Substitutions in a nanobody against the ribonuclease VapC

The target was the ribonuclease VapC from Comamonadaceae.

Target sequence: MILLPDSSVWIDASRGATTSATRFMADRDEQEEIATTGIIFQEVLQGIRHEAQYEVMRERMWCTLILEPRELSTYEIAAQLHRRARQKGLTIRSANDCLIAAIALEHGALLVHNDRDFLALAEIEPALLVYPGRAH

Starting nanobody, numbered sequentially along the chain: EVQLVESGGGLVQPGGSLRLSCAASGFTISSYGISWVRQAPGKGLEWIGRINSGGYINYNPSLQSLVTISRDNSKNTLYLQMNSLRAEDTATYYCARLSKGTFFAAAYWGQGTTVTVSS

Computed backbone of the complex, before any changes:
């Protein structure tokens, strides 16, 4: 399975913070593949002030599976997710979240997060796999 | 001690082919995902591709027709075959892996091997 940790999961893990998402990533099966995208890469690195920390994180992220949008249709999927959320009265605060979700859908990745916006997107699009998921 | 050592670089003419090796020690190469990354002089890093522990390979789509990743588990060695080389393929080539536990552990990078494509 491909695991796609969002920016907050990378940041929390780098600070030693324990969340359900960082614990999930720490406990992963070795057969599970860690991935990132250009959007997440930018969001993580742009927030690092200290050069030594920047280089350590950069080196880690370059070692992962790199997922990119396949074509313009990926961006259209992201736009439709945002529109569908709005139609249901849900506010998605970041356009990047919809694009990250579209990339996860396109590659069959499990989106590992600490952001209720991804829970909202998973309600709109059940094919979007997220962790943590909804409570039953 | 975990080590990755790249080799096989050198001078090659345009249109030529070259196979790079990544010899692993201190771990079993088939137990980890390993990436190939390159850096042209004065440029940023470029991701080439990755083989996972199960042997599944993903490529940078822009390089997919030019490169082939393979693994020889009996030699604990990963390979990068490059074909139809051009001047723009001049770079230092690295293999790299993460420790188990990803976010808390170091990345392991080789020292790199340099390929120069020059007529």
């Amino acid at each position: 399975m491909i695991l796609l940790p969002d920016s907050s999961v990378w940041i929390d893990a780098s600070r030693g913070a324990t969340t359900s998402a960082t614990r999930f990533m720490a406990d992963r099966d070795e057969q599970e593949e860690i991935a990132t995208t250009g959007i997440i890469f930018q969001e993580v690195l742009q927030g690092i002030r200290h050069e030594a920390q920047y280089e350590v994180m950069r080196e880690r992220m370059w070692c992962t599976l790199i997922l990119e949008p396949r074509e313009l249709s990926t961006y259209e999927i992201a736009a439709q997710l945002h529109r569908r959320a709005r139609q249901k009265g849900l506010t998605i605060r970041s356009a990047n979240d919809c694009l990250i979700a579209a990339i996860a859908l396109e590659h069959g990745a499990l989106l590992v997060h600490n952001d209720r916006d991804f829970l909202a997107l998973a309600e709109i699009e059940p094919a979007l796999l997220v962790y943590p998921g909804r409570a039953h | 001690e975990v080590q990755l050592v790249e080799s096989g670089g050198g001078l090659v003419q345009p249109g030529g082919s070259l196979r790079l090796s990544c010899a692993a020690s201190g771990f079993t190469i088939s137990s980890y995902g390993i990436s190939w990354v390159r850096q042209a002089p004065g440029k940023g890093l470029e991701w080439i591709g990755r083989i996972n522990s199960g042997g599944y390979i993903n490529y940078n789509p822009s390089l997919q027709s030019l490169v082939t990743i393979s693994r020889d588990n009996s030699k604990n060695t990963l390979y990068l075959q490059m074909n139809s080389l051009r001047a723009e393929d001049t770079a230092t080539y690295y293999c790299a892996r993460l420790s188990k536990g990803t976010f808390f552990a170091a990345a392991y990078w080789g020292q790199g091997t340099t390929v120069t494509v020059s007529s």

All structures and effects on binding described here were computed, and none has been tested by experiment.

Trial 1 made the substitution Y56R in CDR2 of the starting nanobody, and predicted affinity rose. Y56 had made no consistent contact with the target, and the arginine only grazed target I2. Nearby, binder R50 stopped packing against target E33. These small changes did not explain the gain. The variant became the baseline, the best design so far, on which the next substitutions were made.

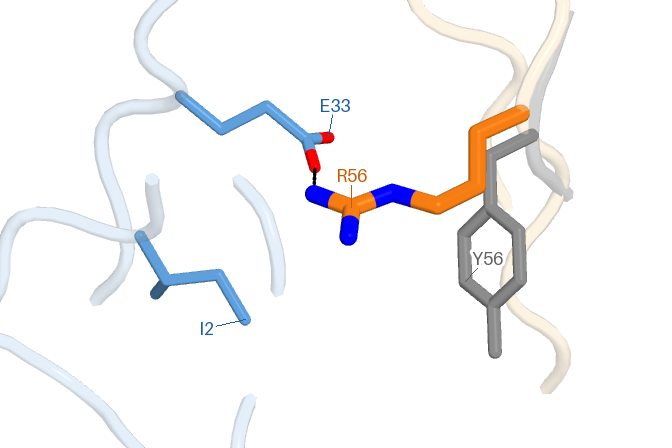
Y56R is shown near target I2 and E33, with the old side chain in gray, the new one in orange and target residues in blue. Here and below, any dashes link polar atoms that lie close in one sampled model; only those that persist from model to model count as bonds in the text.

Trial 2 combined R97D and F104W in CDR3 and gave a far poorer predicted binder. In the baseline, R97 had lightly touched target C63, while F104 lay against target A13 and R60 and made a backbone hydrogen bond to R60. The variant could not be placed reliably on the target, so the charge reversal, the larger ring or both may have been responsible. Neither substitution was kept.

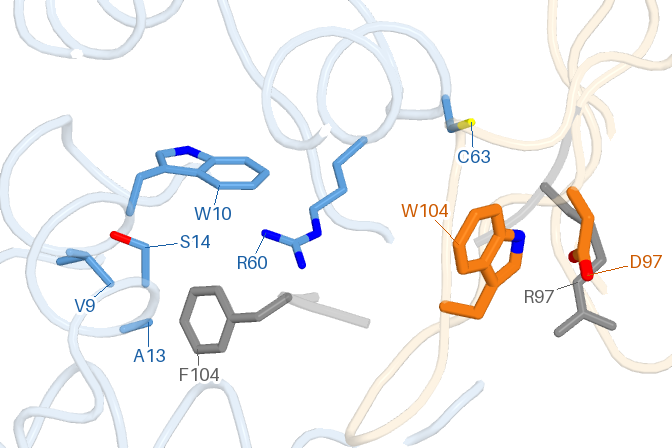
R97D and F104W are overlaid on the baseline pose, with target W10, A13, R60 and C63.

Trial 3 tested F104M alone, which was predicted to be helpful. Methionine kept the contacts with target A13 and R60, including the backbone hydrogen bond, and also reached target W10, S14 and M57. Its flexible, nonpolar side chain probably fitted between these helical residues more readily than a rigid ring. M104 entered the baseline.

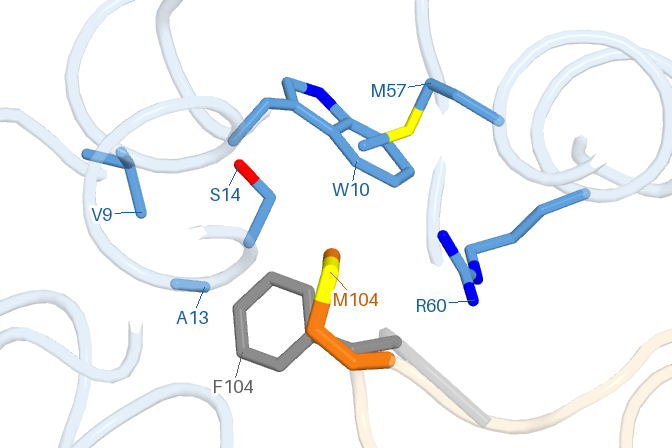
F104M is shown among target W10, A13, S14, M57 and R60.

In trial 4, the CDR3 substitution A106F was expected to reduce affinity greatly. A106 had no persistent contact with the target, yet phenylalanine there left the complex without a dependable model. The bulky ring may have disturbed the shape of the loop that presented binder F103 and M104. The baseline kept its alanine.

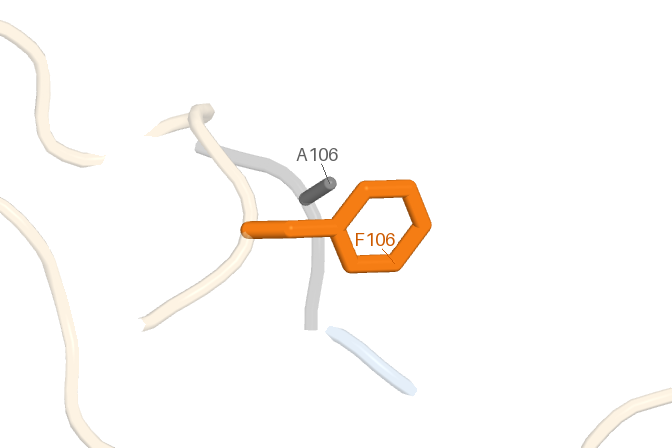
A106F is shown with no target residue close enough to be drawn.

Trial 5 paired T102S with A105G in CDR3, and the variant was superior by the score. Serine gave up the faint contact between T102 and target R28, while glycine preserved the backbone hydrogen bond from position 105 to target R60. The contacts offered no clear reason for the improvement, and neither substitution could be credited separately. Both were carried forward.

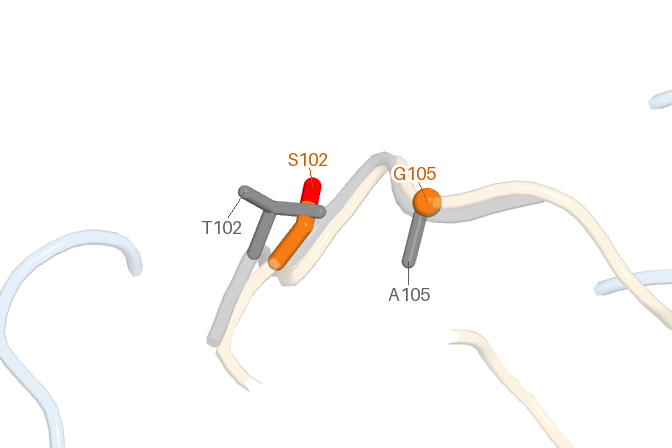
T102S and A105G are shown with no target residue near enough to appear.

With M104Q and G105D in trial 6, predicted affinity fell sharply. Glutamine packed only against target A13, losing methionine's contacts with target W10, S14, M57 and R60 and its backbone hydrogen bond. D105 still made its own backbone bond to target R60. A polar amide probably suited this site less well than methionine, although the aspartate may have added to the loss. The baseline was retained.

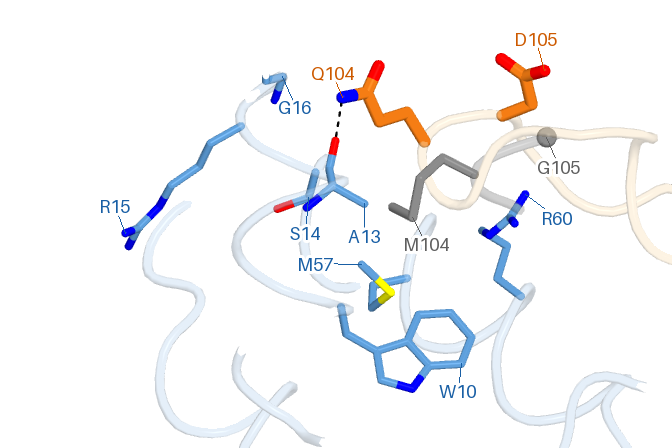
M104Q and G105D are shown with target W10, A13, S14, M57 and R60.

Trial 7 introduced L98P and M104F in CDR3, a pair predicted to be very harmful. L98 had rested against target R60 and C63, but the variant had no trustworthy binding arrangement to compare. Phenylalanine at 104 had been compatible with a bound complex earlier, so suspicion fell mainly on proline, which restricts the backbone and would remove the leucine's packing. It was not tested alone, and the pair was discarded.

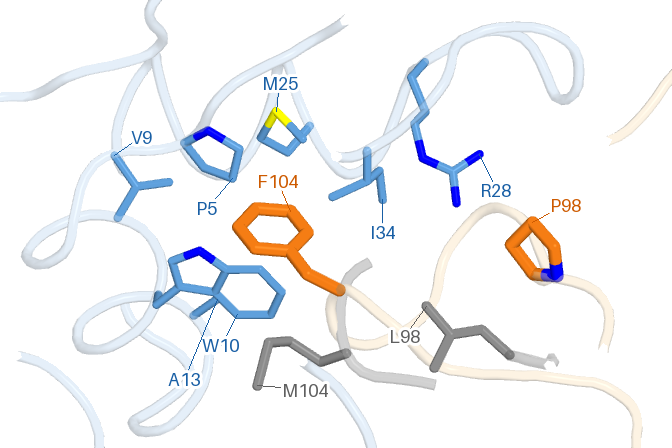
L98P and M104F are shown with target P5, V9, W10, A13, M25 and I34.

Trial 8 made the single substitution M104E and produced a poorer predicted binder. Glutamate held the backbone hydrogen bond to target R60 but packed only against target A13. It formed no salt bridge with that arginine, so its charge apparently offered little in return for the lost packing on target W10, S14, M57 and R60. Methionine stayed.

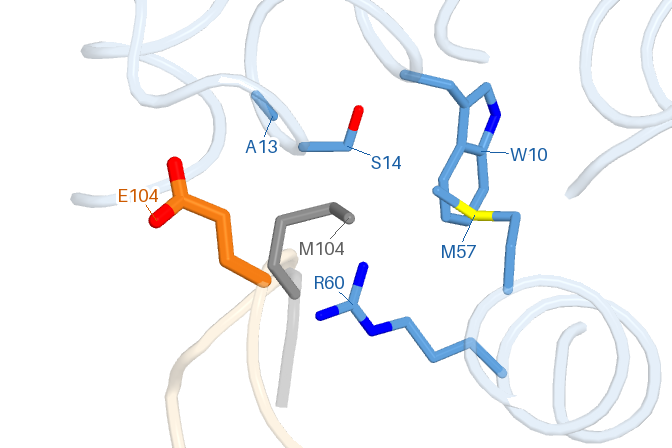
M104E is shown beside target W10, A13, S14, M57 and R60.

Trial 9 combined S53T in CDR2 with M104F, and predicted affinity was about unchanged. Threonine skimmed target E30 and Q31 just as serine had, while phenylalanine retained only the contact with target A13. Given trial 3, a loss might have been expected, and the contacts did not explain its absence. Threonine may have compensated, or methionine's advantage may have narrowed once S102 and G105 were in the loop. The baseline did not change.

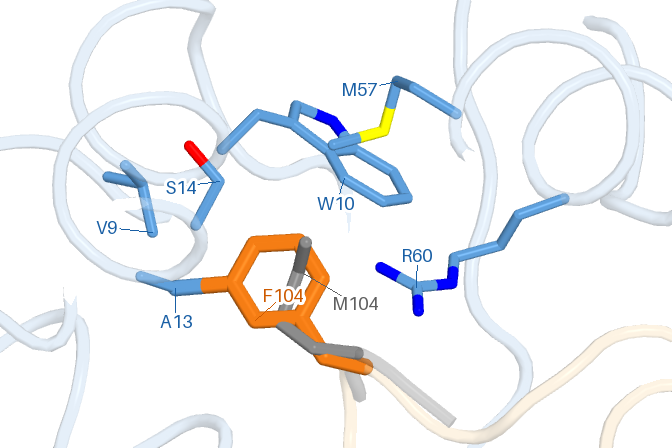
M104F is shown with target V9, W10, A13, S14, M57 and R60.

In trial 10, R50N in CDR2 was inferior by the score. R50 had formed a salt bridge with target E33, donated a hydrogen bond to the backbone of target C63 and lain against target L65. Asparagine managed only a hydrogen bond to E33. The short, neutral side chain seemed unable to replace either the charge or the reach of arginine, and R50 was retained.

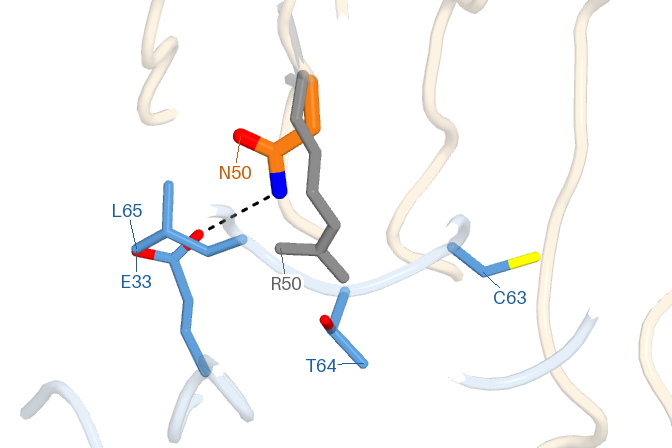
R50N is shown with target E33, C63, T64 and L65.

Trial 11 joined R50L to A96F at the base of CDR3, and predicted affinity fell steeply. No reliable bound structure emerged. Leucine could supply neither the salt bridge to target E33 nor the hydrogen bond to target C63. A96 had only brushed C63, and a ring in its place may have crowded the loop's base. The two effects could not be separated, and both substitutions were dropped.

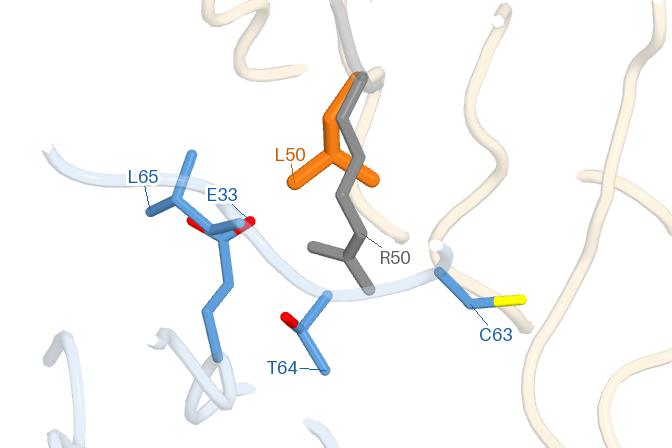
R50L is overlaid on the baseline pose, beside target E33, C63, T64 and L65.

The substitutions of trial 12, N58Y in CDR2 and M104Y, were together predicted to be harmful. Y58 lay against target L65 as asparagine had, but Y104 kept only the contact with target A13. Binder N52 also lost its hydrogen bond and packing with target E33. Similarly reduced contacts at 104 had been tolerated in trial 9, so the added hydroxyl there or the disturbance in CDR2 may have mattered. Neither tyrosine was adopted.

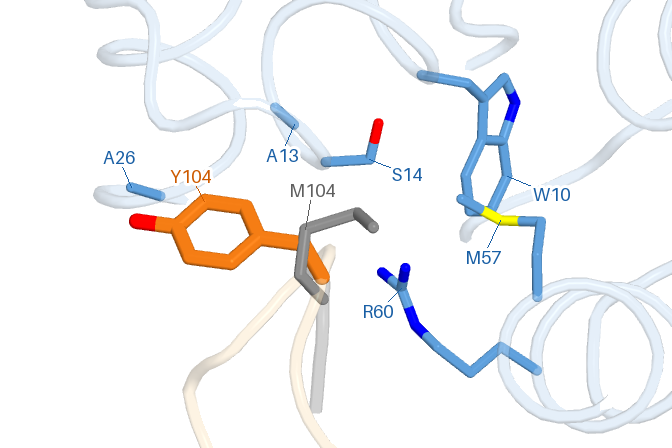
M104Y is shown among target W10, A13, S14, M57 and R60.

Trial 13 placed A107P in CDR3, where it was predicted to be harmless but brought no clear gain. Proline maintained alanine's packing against target E59 and added a contact with target R60. The loop could apparently accommodate a constrained backbone here, but an extra contact did not guarantee an improvement. The baseline kept A107.

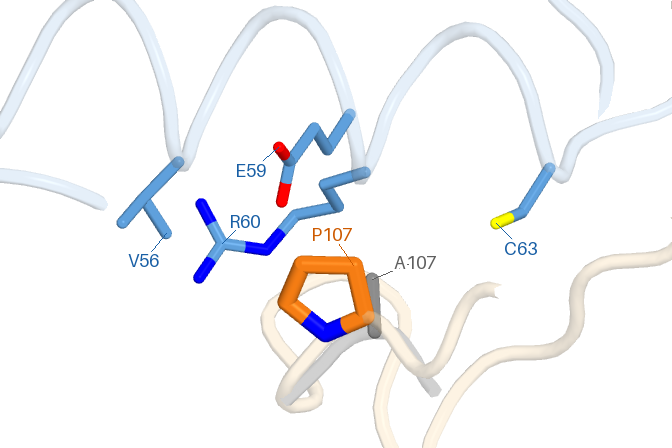
A107P is shown near target V56, E59, R60 and C63.

Trial 14 combined S31N in CDR1 with R97M in CDR3 and yielded a better predicted binder. S31 had made no lasting contact, whereas asparagine just reached target E30. Methionine touched target C63 as lightly as arginine had. Such marginal contacts did not account for the gain, which could have come from either substitution or both. The pair joined the baseline.

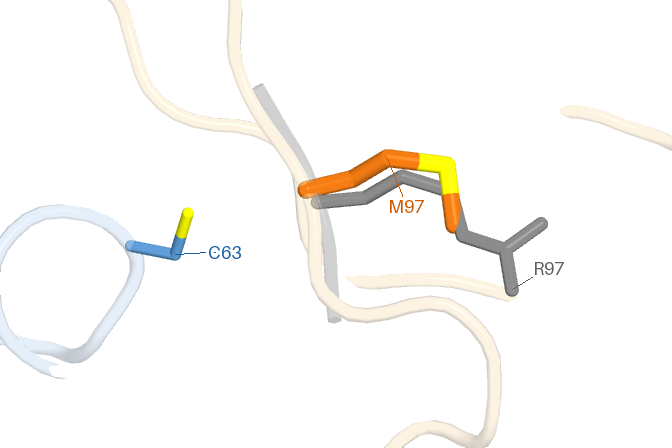
R97M is shown beside target C63.

In trial 15, S53N in CDR2 was about level with the baseline by the score. Serine had grazed target E30, and asparagine grazed both target E30 and Q31. As in trial 9, position 53 appeared to sit at the rim of the interface, where exchanging small polar side chains altered little. Serine was kept.

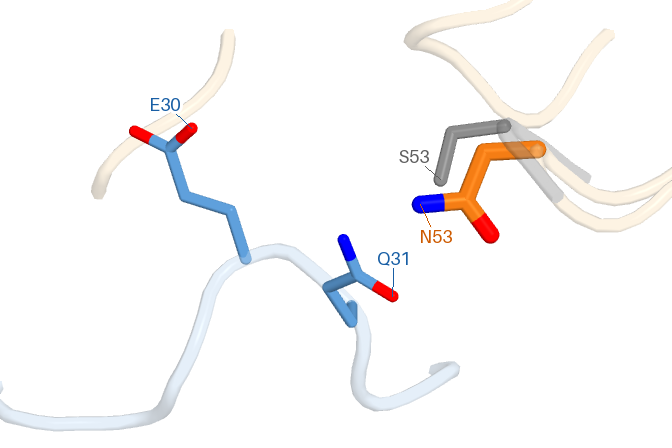
S53N is shown with target E30 and Q31.

The best design overall came from trial 14 and carried S31N, Y56R, R97M, T102S, F104M and A105G. It was a far better predicted binder than the starting nanobody, and its interface was modeled with confidence.

Final sequence: EVQLVESGGGLVQPGGSLRLSCAASGFTISNYGISWVRQAPGKGLEWIGRINSGGRINYNPSLQSLVTISRDNSKNTLYLQMNSLRAEDTATYYCAMLSKGSFMGAAYWGQGTTVTVSS

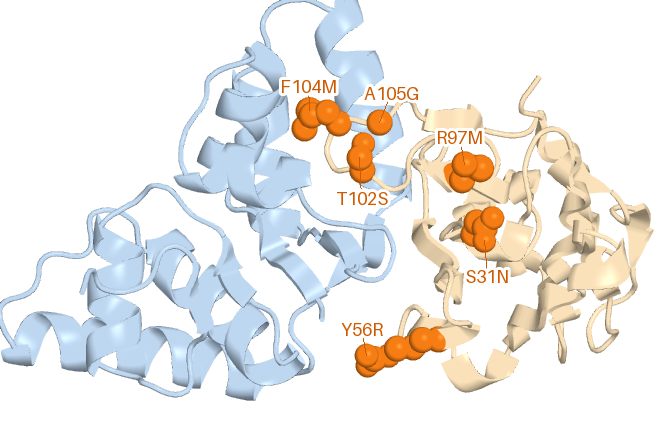
The whole final complex is shown with the target in pale blue, the binder in pale orange and the side chains that differ from the start as orange spheres.

The predictions favored a binder that laid nonpolar CDR3 side chains against the target's helices. Binder F103, which was never varied, covered target P5, V9, W10, A13, M25 and I34. Beside it, methionine at 104 packed most extensively of the residues tried, reaching target W10, A13, S14, M57 and R60, although phenylalanine did about as well in one paired variant. Binder L98 lay against target R60 and C63, G105 made a backbone hydrogen bond to target R60, and either alanine or proline at 107 met target E59.

In CDR2, the predictions favored a long, positive side chain at 50, where arginine linked target E33 with the backbone of target C63. Binder N52 also hydrogen-bonded to E33, and binder N58 rested on target L65. The remaining contacts came from positions that were never varied. Binder L45, W47 and W109 packed around target W62, while binder S35, W47 and W109 hydrogen-bonded to the target backbone at C63, T64 and E59, respectively.

The predictions disfavored a short, neutral residue at binder position 50, glutamate at 104 and a bulky ring at 106. They also argued against A96F, R97D, L98P, G105D, N58Y and glutamine, tyrosine or tryptophan at 104, though each of these was seen only as part of a pair.